User: What surface does this nanobody cover on its target, a Tat pathway signal sequence domain protein from Aeromicrobium?

Target: MRSSARIAAALVSTAFAVSATATGAFAQSTTVKDKASDVIAYADDNDQNGTVLGYAESIASGADLRSVTVDHGKTNVTLTIKFADLQNTTAVSVAFRPDAKKRPNRVLANTGRASGVVFDTDGEARCTVKLKTRPGRSGSIKATVKRSCLGSPDKIRVSVAAVSLGDDGRLRVDSLSKGDPRRPVYTKALKAS

Starting nanobody: QVQLQESGGGLVQAGGSLRVSCAASGRNVDILWMAWFRQAPGKEREFLAAMDSDGSAKYGDSVRGRFTISRDYAKNSVDLQLDGLRPEDTAVYYCAAYELTSFSVSRVFFEYWGQGTQVTVSS

A model of the two together, with the target as the first chain:
Amino acid sequence: MRSSARIAAALVSTAFAVSATATGAFAQSTTVKDKASDVIAYADDNDQNGTVLGYAESIASGADLRSVTVDHGKTNVTLTIKFADLQNTTAVSVAFRPDAKKRPNRVLANTGRASGVVFDTDGEARCTVKLKTRPGRSGSIKATVKRSCLGSPDKIRVSVAAVSLGDDGRLRVDSLSKGDPRRPVYTKALKAS
Amino acid sequence: QVQLQESGGGLVQAGGSLRVSCAASGRNVDILWMAWFRQAPGKEREFLAAMDSDGSAKYGDSVRGRFTISRDYAKNSVDLQLDGLRPEDTAVYYCAAYELTSFSVSRVFFEYWGQGTQVTVSS
């Protein structure tokens, strides 16, 4: 006997209003978490997909980002970058994008240095950045960047990538991206206050 | 731009030692990751050693204990001391550098390469 096909028929379109409340449209600060241990190792620029490291290898790489907290203060932008296991070989590149501008300023910070450097869109060193680093398991880098070094922007968006060098000569990369860490993902706009 | 120039290659007998050097220009070695690779005919390029910007060293498994990487700030160079050389160490030795001050992490491998220096180990 053929099945009685009940026609799942008329879907009634219901318009529902989702009230988007504009609650202080721009926050001063945000935290972005990344609990996945999925650091990617790349053999060369042609290695489009890389090799996803397993859980233990991602932690041991020193590039396994766990969270990034950004605070856009009146005088300083403060970043707190947390890792599964912060290694001496870990380096961090932070991109700061003012609102409509396409080219970011960058901060380079290495583990074990007291200072990072702000580079402008032309690659010129502009300012030193105070760093406070806690190495090891659940380690962190705190960077304090004078807002004036970034051109005193009203709003910023921030992207972070961590990179370390493996014993096999591969670069191990993690970022705020959920997929390809080479494609930068920026935070929401954060207003100075 | 970073330019890299290797030197110090040559012919040496098995059991001997050699020091290869990589001079960098355009950037100080303290803001670069610098590495040594080698490639023998018909083989894939092999990672040997690296010096990150804070002076930390890493070594590939095949050369750990025999090769020593060091940094010379006065010469703005990274050197590789090759000890206990064997005929199978015969290769072109390449210096490479990665600069984190680049504006994108889309560059996920060493950006700058020297021309290489030949090391030949006779039996």

Reply: It covers a face of strands, including the target's A91, V163, L165 and L171, bordered by loops carrying charged residues such as D45, R113 and D167. All structures and binding outcomes here are computed rather than measured. Numbering runs sequentially along each chain, without an antibody scheme.

User: Y59N in the binder: good idea or bad idea for binding?

Reply: Neither, really. Predicted binding holds steady. Tyrosine and asparagine alike only graze the target's D167 from this CDR2 position, so there seems little to lose. The starting design remains the current lead.

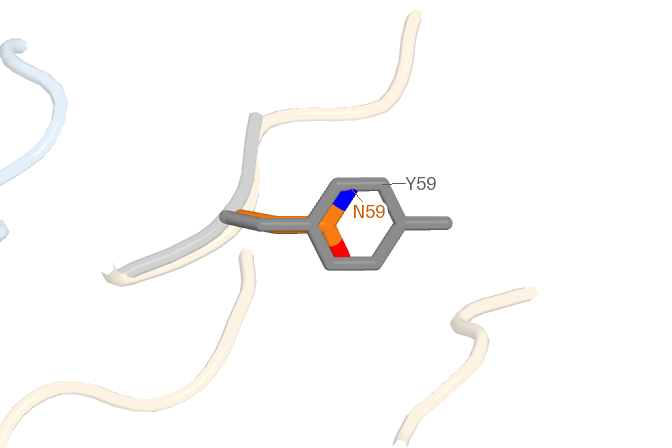
Y59N, with no target residue near enough to draw; close-ups show old side chains in gray, new ones in orange and target residues in blue. Dashes in these pictures mark polar contacts in a single prediction; only those that persist from model to model count as bonds in the text.

User: Is the S56K variant going to bind the target worse?

Reply: No, about equally, by prediction. The CDR2 serine has no stable contact, and lysine reaches the backbone of the target's N88. That hydrogen bond brings no evident gain, and the mutation is dropped.

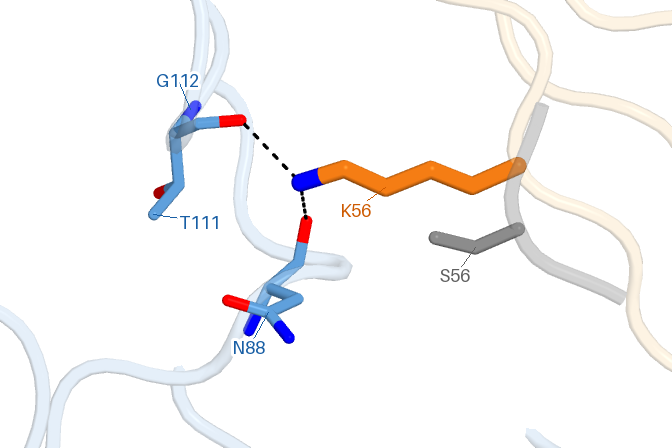
S56K beside the target's N88, T111 and G112.

User: Is D30W/I31Q/R107Y a weaker or stronger partner for the target?

Reply: Weaker, the predictions suggest. In CDR1, W30 rests against the target's T111 but lacks D30's backbone hydrogen bond to R113, while Q31 merely brushes F119. In CDR3, Y107 loses a faint contact with the target's D45. The binder's S53 also loses its hydrogen bond to the target's N110. Those lost bonds may matter, but no single mutation can be blamed.

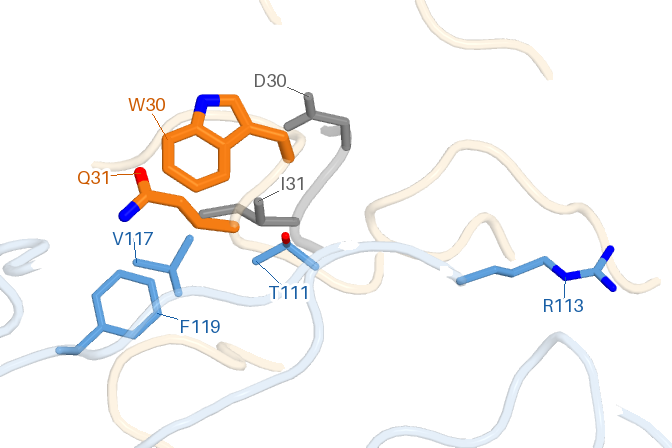
D30W and I31Q with the target's T111, R113, V117 and F119.

User: Weaker or stronger: the binder with Y59R/Y98L/F109W?

Reply: Weaker, as modelled. R59 still only skims the target's D167. In CDR3, leucine largely gives up Y98's packing against the target's L171. W109 spreads onto the target's G169 and L171 but lacks F109's backbone hydrogen bond to D45. Either CDR3 change could be responsible, and the current lead stays.

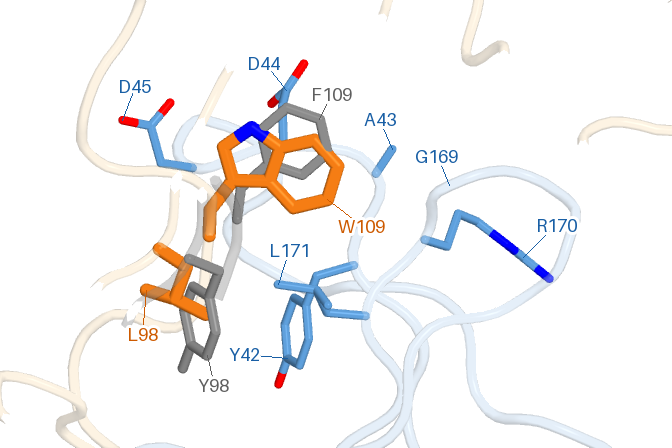
F109W and Y98L with the target's Y42 to D45 and G169 to L171.

User: Classify the effect of A50L on binding as increased, decreased or unchanged.

Reply: Decreased, and the predicted drop is large. Both residues lie against the target's L165 from CDR2, but with leucine present, the binder's K58 loses its own contact with L165. The space probably suits only a small side chain, so alanine stays.

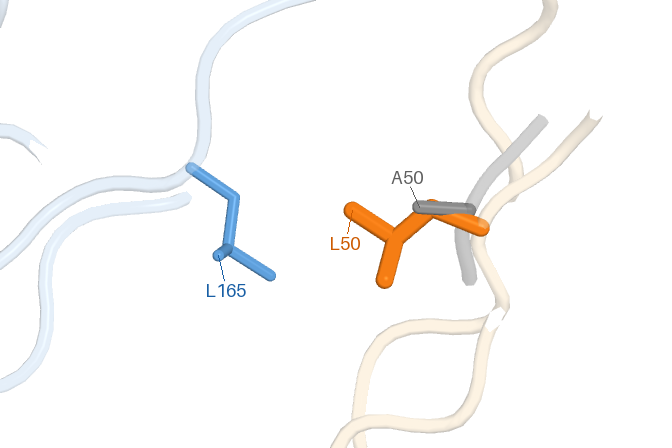
A50L against the target's L165.

User: S53L/K58T/F103R: good idea or bad idea?

Reply: Neither; expected affinity holds steady. In CDR2, L53 trades a hydrogen bond to the target's N110 for packing on L108 and N110. T58 rests against the target's D167, giving up lysine's salt bridge there and its contacts with T89 and L165, but also its like-charge proximity to R172. In CDR3, R103 loses the packing and backbone hydrogen bond to the target's R106. Gains and losses may cancel, and none of these is carried forward.

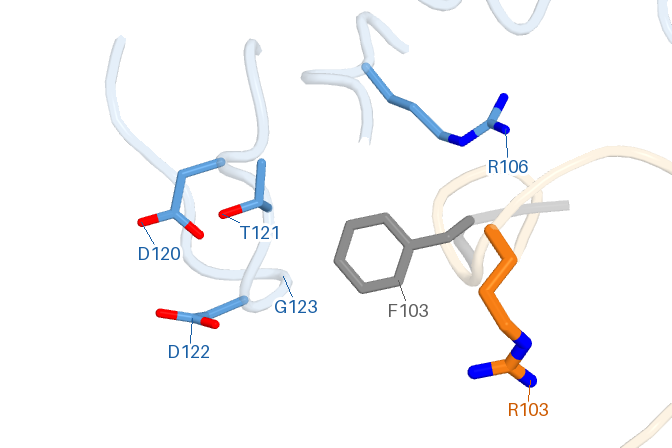
F103R near the target's R106 and D120 to G123.

User: Is D54T/T101I/F109S going to bind worse?

Reply: No, it is predicted to bind about equally. T54 in CDR2 settles against the target's G112, and I101 in CDR3 keeps threonine's contact with F119. S109 loses packing on the target's A43 but retains the backbone bond to D45 and adds further hydrogen bonds there, which may compensate for the missing ring. The current lead is unchanged.

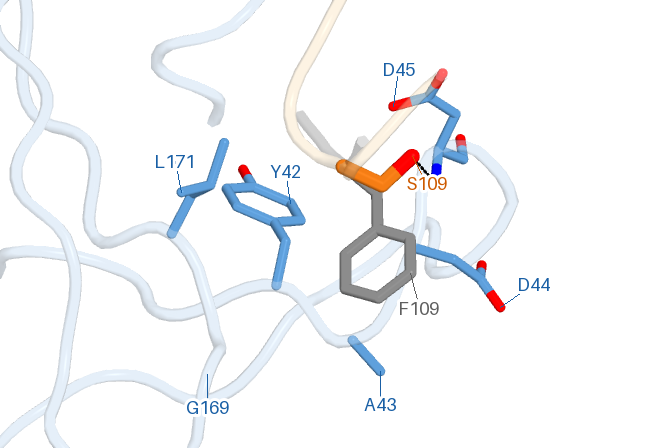
F109S with the target's Y42 to D45, G169 and L171.

User: Is Y98N a weaker or stronger partner?

Reply: Much weaker, by prediction. The tyrosine lies against the target's L171, whereas with asparagine no reliable bound arrangement emerges, so new contacts cannot be described. Together with the variant containing Y98L, this suggests that L171 needs a broad ring to cover it. Tyrosine stays.

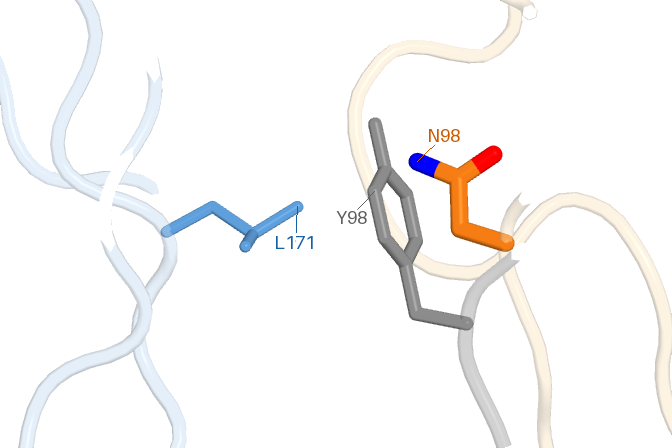
Y98N beside the target's L171.

User: Weaker or stronger: the binder with V29N?

Reply: Stronger, as computed. Valine in CDR1 has no lasting contact, while asparagine lightly touches the target's F119, G123 and A125. The pose shifts: the binder's L32 replaces W33 against the target's A91, K58 gains G166, and the binder's A50 and T101 loosen their contacts. A polar residue may suit this edge, though such light contacts hardly explain the gain. This variant becomes the current lead.

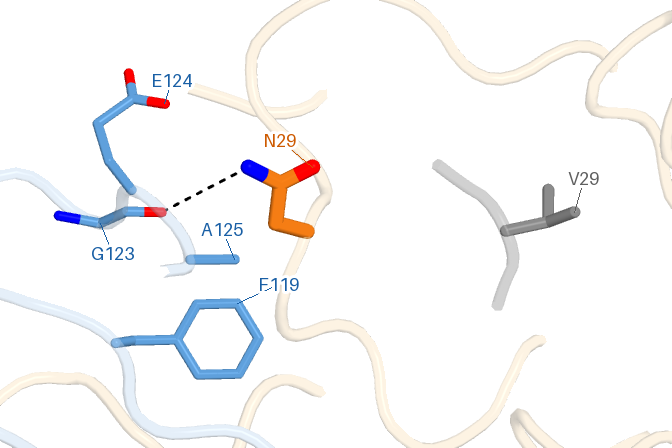
V29N near the target's F119 and G123 to A125, with the old binder laid onto the new pose.

User: How would you classify binding with L32V/W33F/A50I?

Reply: Decreased, in the prediction. In CDR1, V32 keeps the contact with the target's A91, but F33 loses tryptophan's hold on L165 while picking up T89. I50 now presses on the target's L165, and the binder's K58 loses its packing and salt bridge. This resembles the crowding suspected with A50L, though the smaller ring could also contribute. The set is dropped.

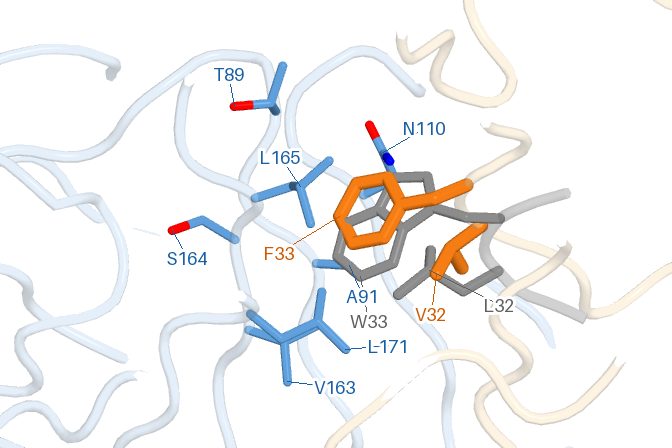
W33F and L32V with target residues including A91, V163, L165 and L171.

User: D52G/V108Q/F109L: good idea or bad idea?

Reply: Bad idea; predicted binding drops. G52 in CDR2 loses a slight contact with the target's N110. In CDR3, Q108 keeps the target's Y42 and R182 and adds V173, while L109 retains D44 and D45 but loses Y42 and A43. Lost aromatic packing without serine's hydrogen bonds is one possible cause, though glycine could also loosen CDR2. None is kept.

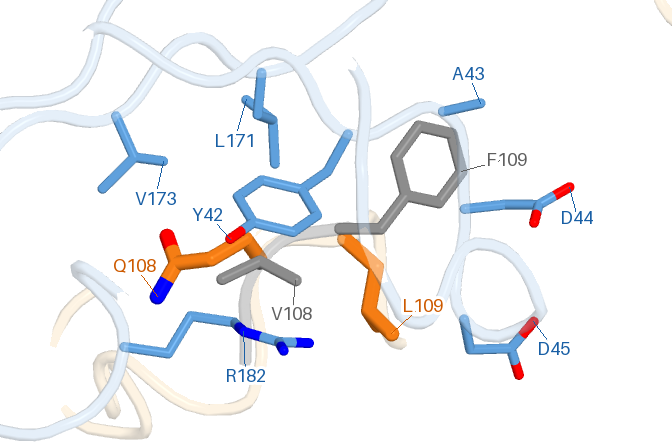
V108Q and F109L with the target's Y42 to D45, L171, V173 and R182.

User: Is F103R alone going to bind worse?

Reply: No, about equally, as modelled. In the current lead, F103 only grazes the target's R106 and Y186, and arginine likewise skims R106. The position seems tolerant in this pose, and phenylalanine stays.

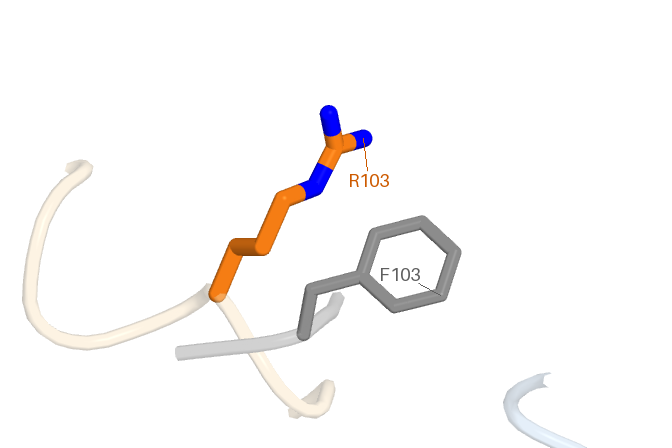
F103R, with the old binder laid onto the new pose and no target residue near enough to draw.

User: Is K58A a weaker or stronger partner?

Reply: Weaker, the predictions indicate. Lysine packs against the target's L165 and G166, hydrogen-bonds to the L165 backbone and forms a salt bridge with D167. Alanine scarcely reaches that loop and is not kept. Since an earlier variant tolerates threonine here, the cost may be lost contact more than lost charge.

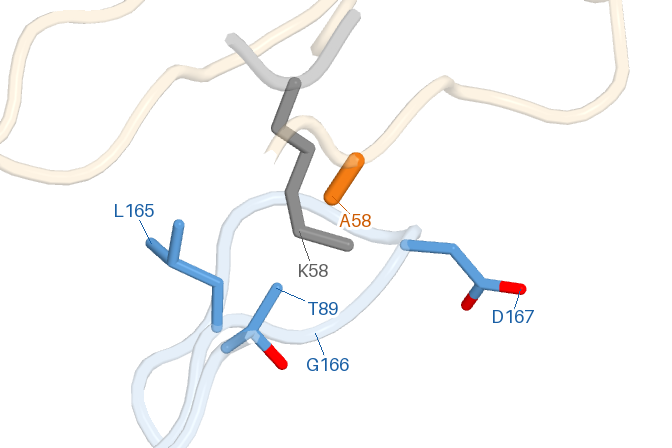
K58A with the target's T89 and L165 to D167.

User: Weaker or stronger: the binder with F110Y?

Reply: Weaker, by prediction, so phenylalanine stays. This CDR3 ring sits against the target's L165. Tyrosine instead contacts L171 and hydrogen-bonds to the target's G169 backbone, while the binder's K58 loses its bond to L165. The new hydrogen bond apparently does not repay the disturbed hydrophobic packing.

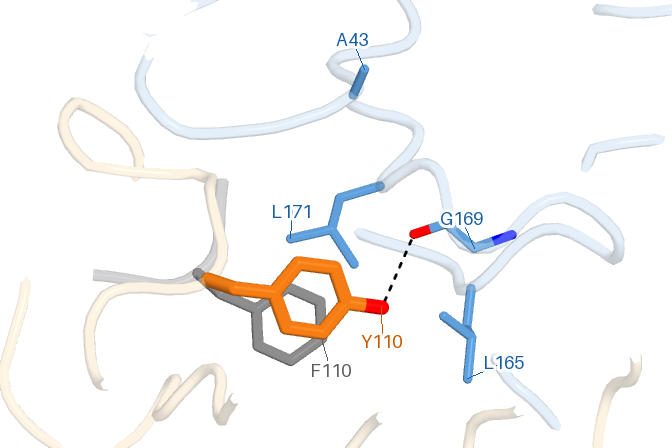
F110Y with the target's A43, L165, G169 and L171.

User: Does L32F leave binding increased, decreased or unchanged?

Reply: Increased, as computed. Leucine contacts the target's A91, whereas phenylalanine spans A91 and N110, and the binder's T101 regains the target's F119. The flat ring probably fills the room above the small alanine better. V29N/L32F is now the current lead.

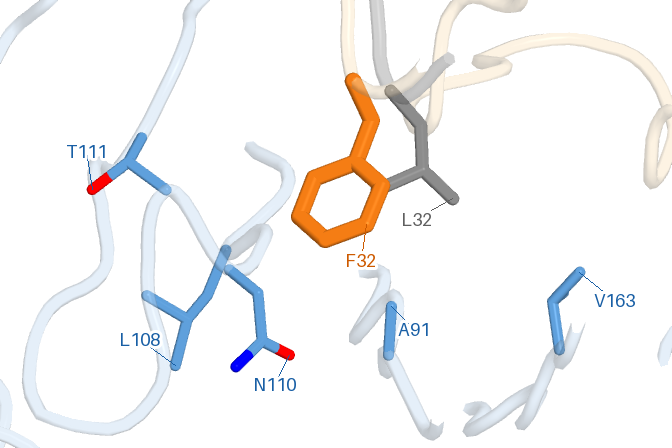
L32F with the target's A91, L108, N110, T111 and V163.

User: R107V: good idea or bad idea?

Reply: Neither, really. Expected binding holds steady. Neither side chain makes a lasting contact with the target, and although the binder's T101 slips off the target's F119, no cost is evident. The mutation is not kept.

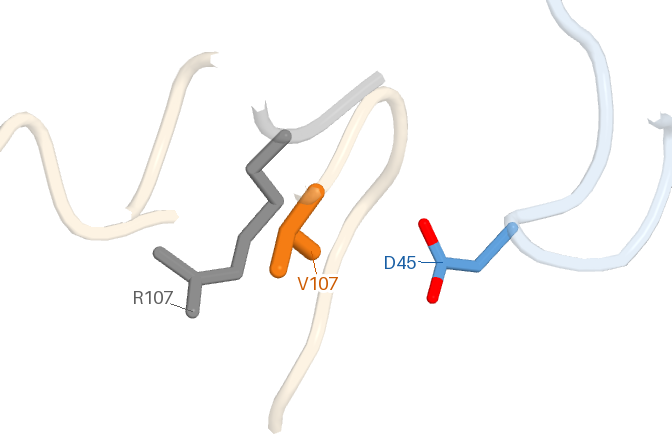
R107V near the target's D45.

User: Is K58T/V105G/S106R going to bind worse?

Reply: No, it is predicted to bind better, and becomes the current lead. T58 again swaps lysine's contacts for packing against the target's D167. In CDR3, G105 only brushes the target's R182, as valine does, plus P184. Serine at 106 hydrogen-bonds to the target's P181 backbone, whereas arginine bonds to S159 and lies along A161 and P181. That longer reach is a plausible source of the gain, but no variant isolates it.

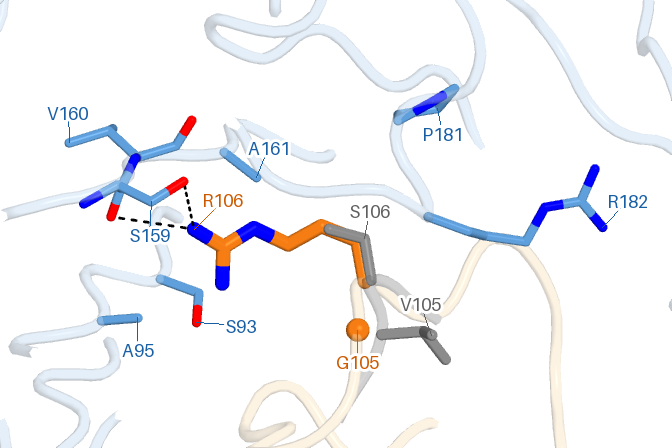
S106R and V105G with target residues including S159, A161, P181 and R182.

User: Which design is best overall?

Reply: The one carrying V29N/L32F/K58T/V105G/S106R. It has a confidently modelled interface and is predicted to bind far better than the starting nanobody.

Final nanobody: QVQLQESGGGLVQAGGSLRVSCAASGRNNDIFWMAWFRQAPGKEREFLAAMDSDGSATYGDSVRGRFTISRDYAKNSVDLQLDGLRPEDTAVYYCAAYELTSFSGRRVFFEYWGQGTQVTVSS

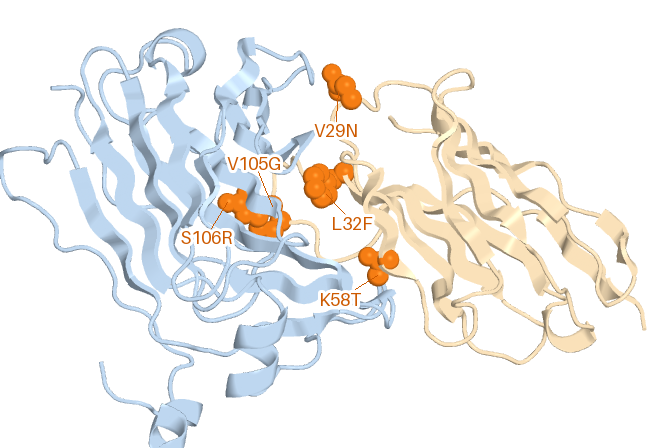
The final complex, with the target in pale blue, the binder in pale orange and side chains differing from the start as orange spheres.

User: What does this target want from a binder?

Reply: The predictions favor aromatic cover for its hydrophobic strands: the binder's Y98 on L171, F110 on L165, F32 across A91 and N110, and probably W33 over V163 to L165. Position 50 does best small.

Around the edges, they favor asparagine at binder position 29, which in the final model hydrogen-bonds to the target's G123 backbone. Position 58 appears to need enough side chain to reach the target's D167, and position 109 a ring or hydrogen-bonding serine beside D45. R106 with G105 and T58 is favored as a set, while binder positions 56, 59, 103 and 107 tolerate the single changes tried.

The predictions argue against bulk at 50, a small polar residue at 98, alanine at 58 and an added hydroxyl at 110.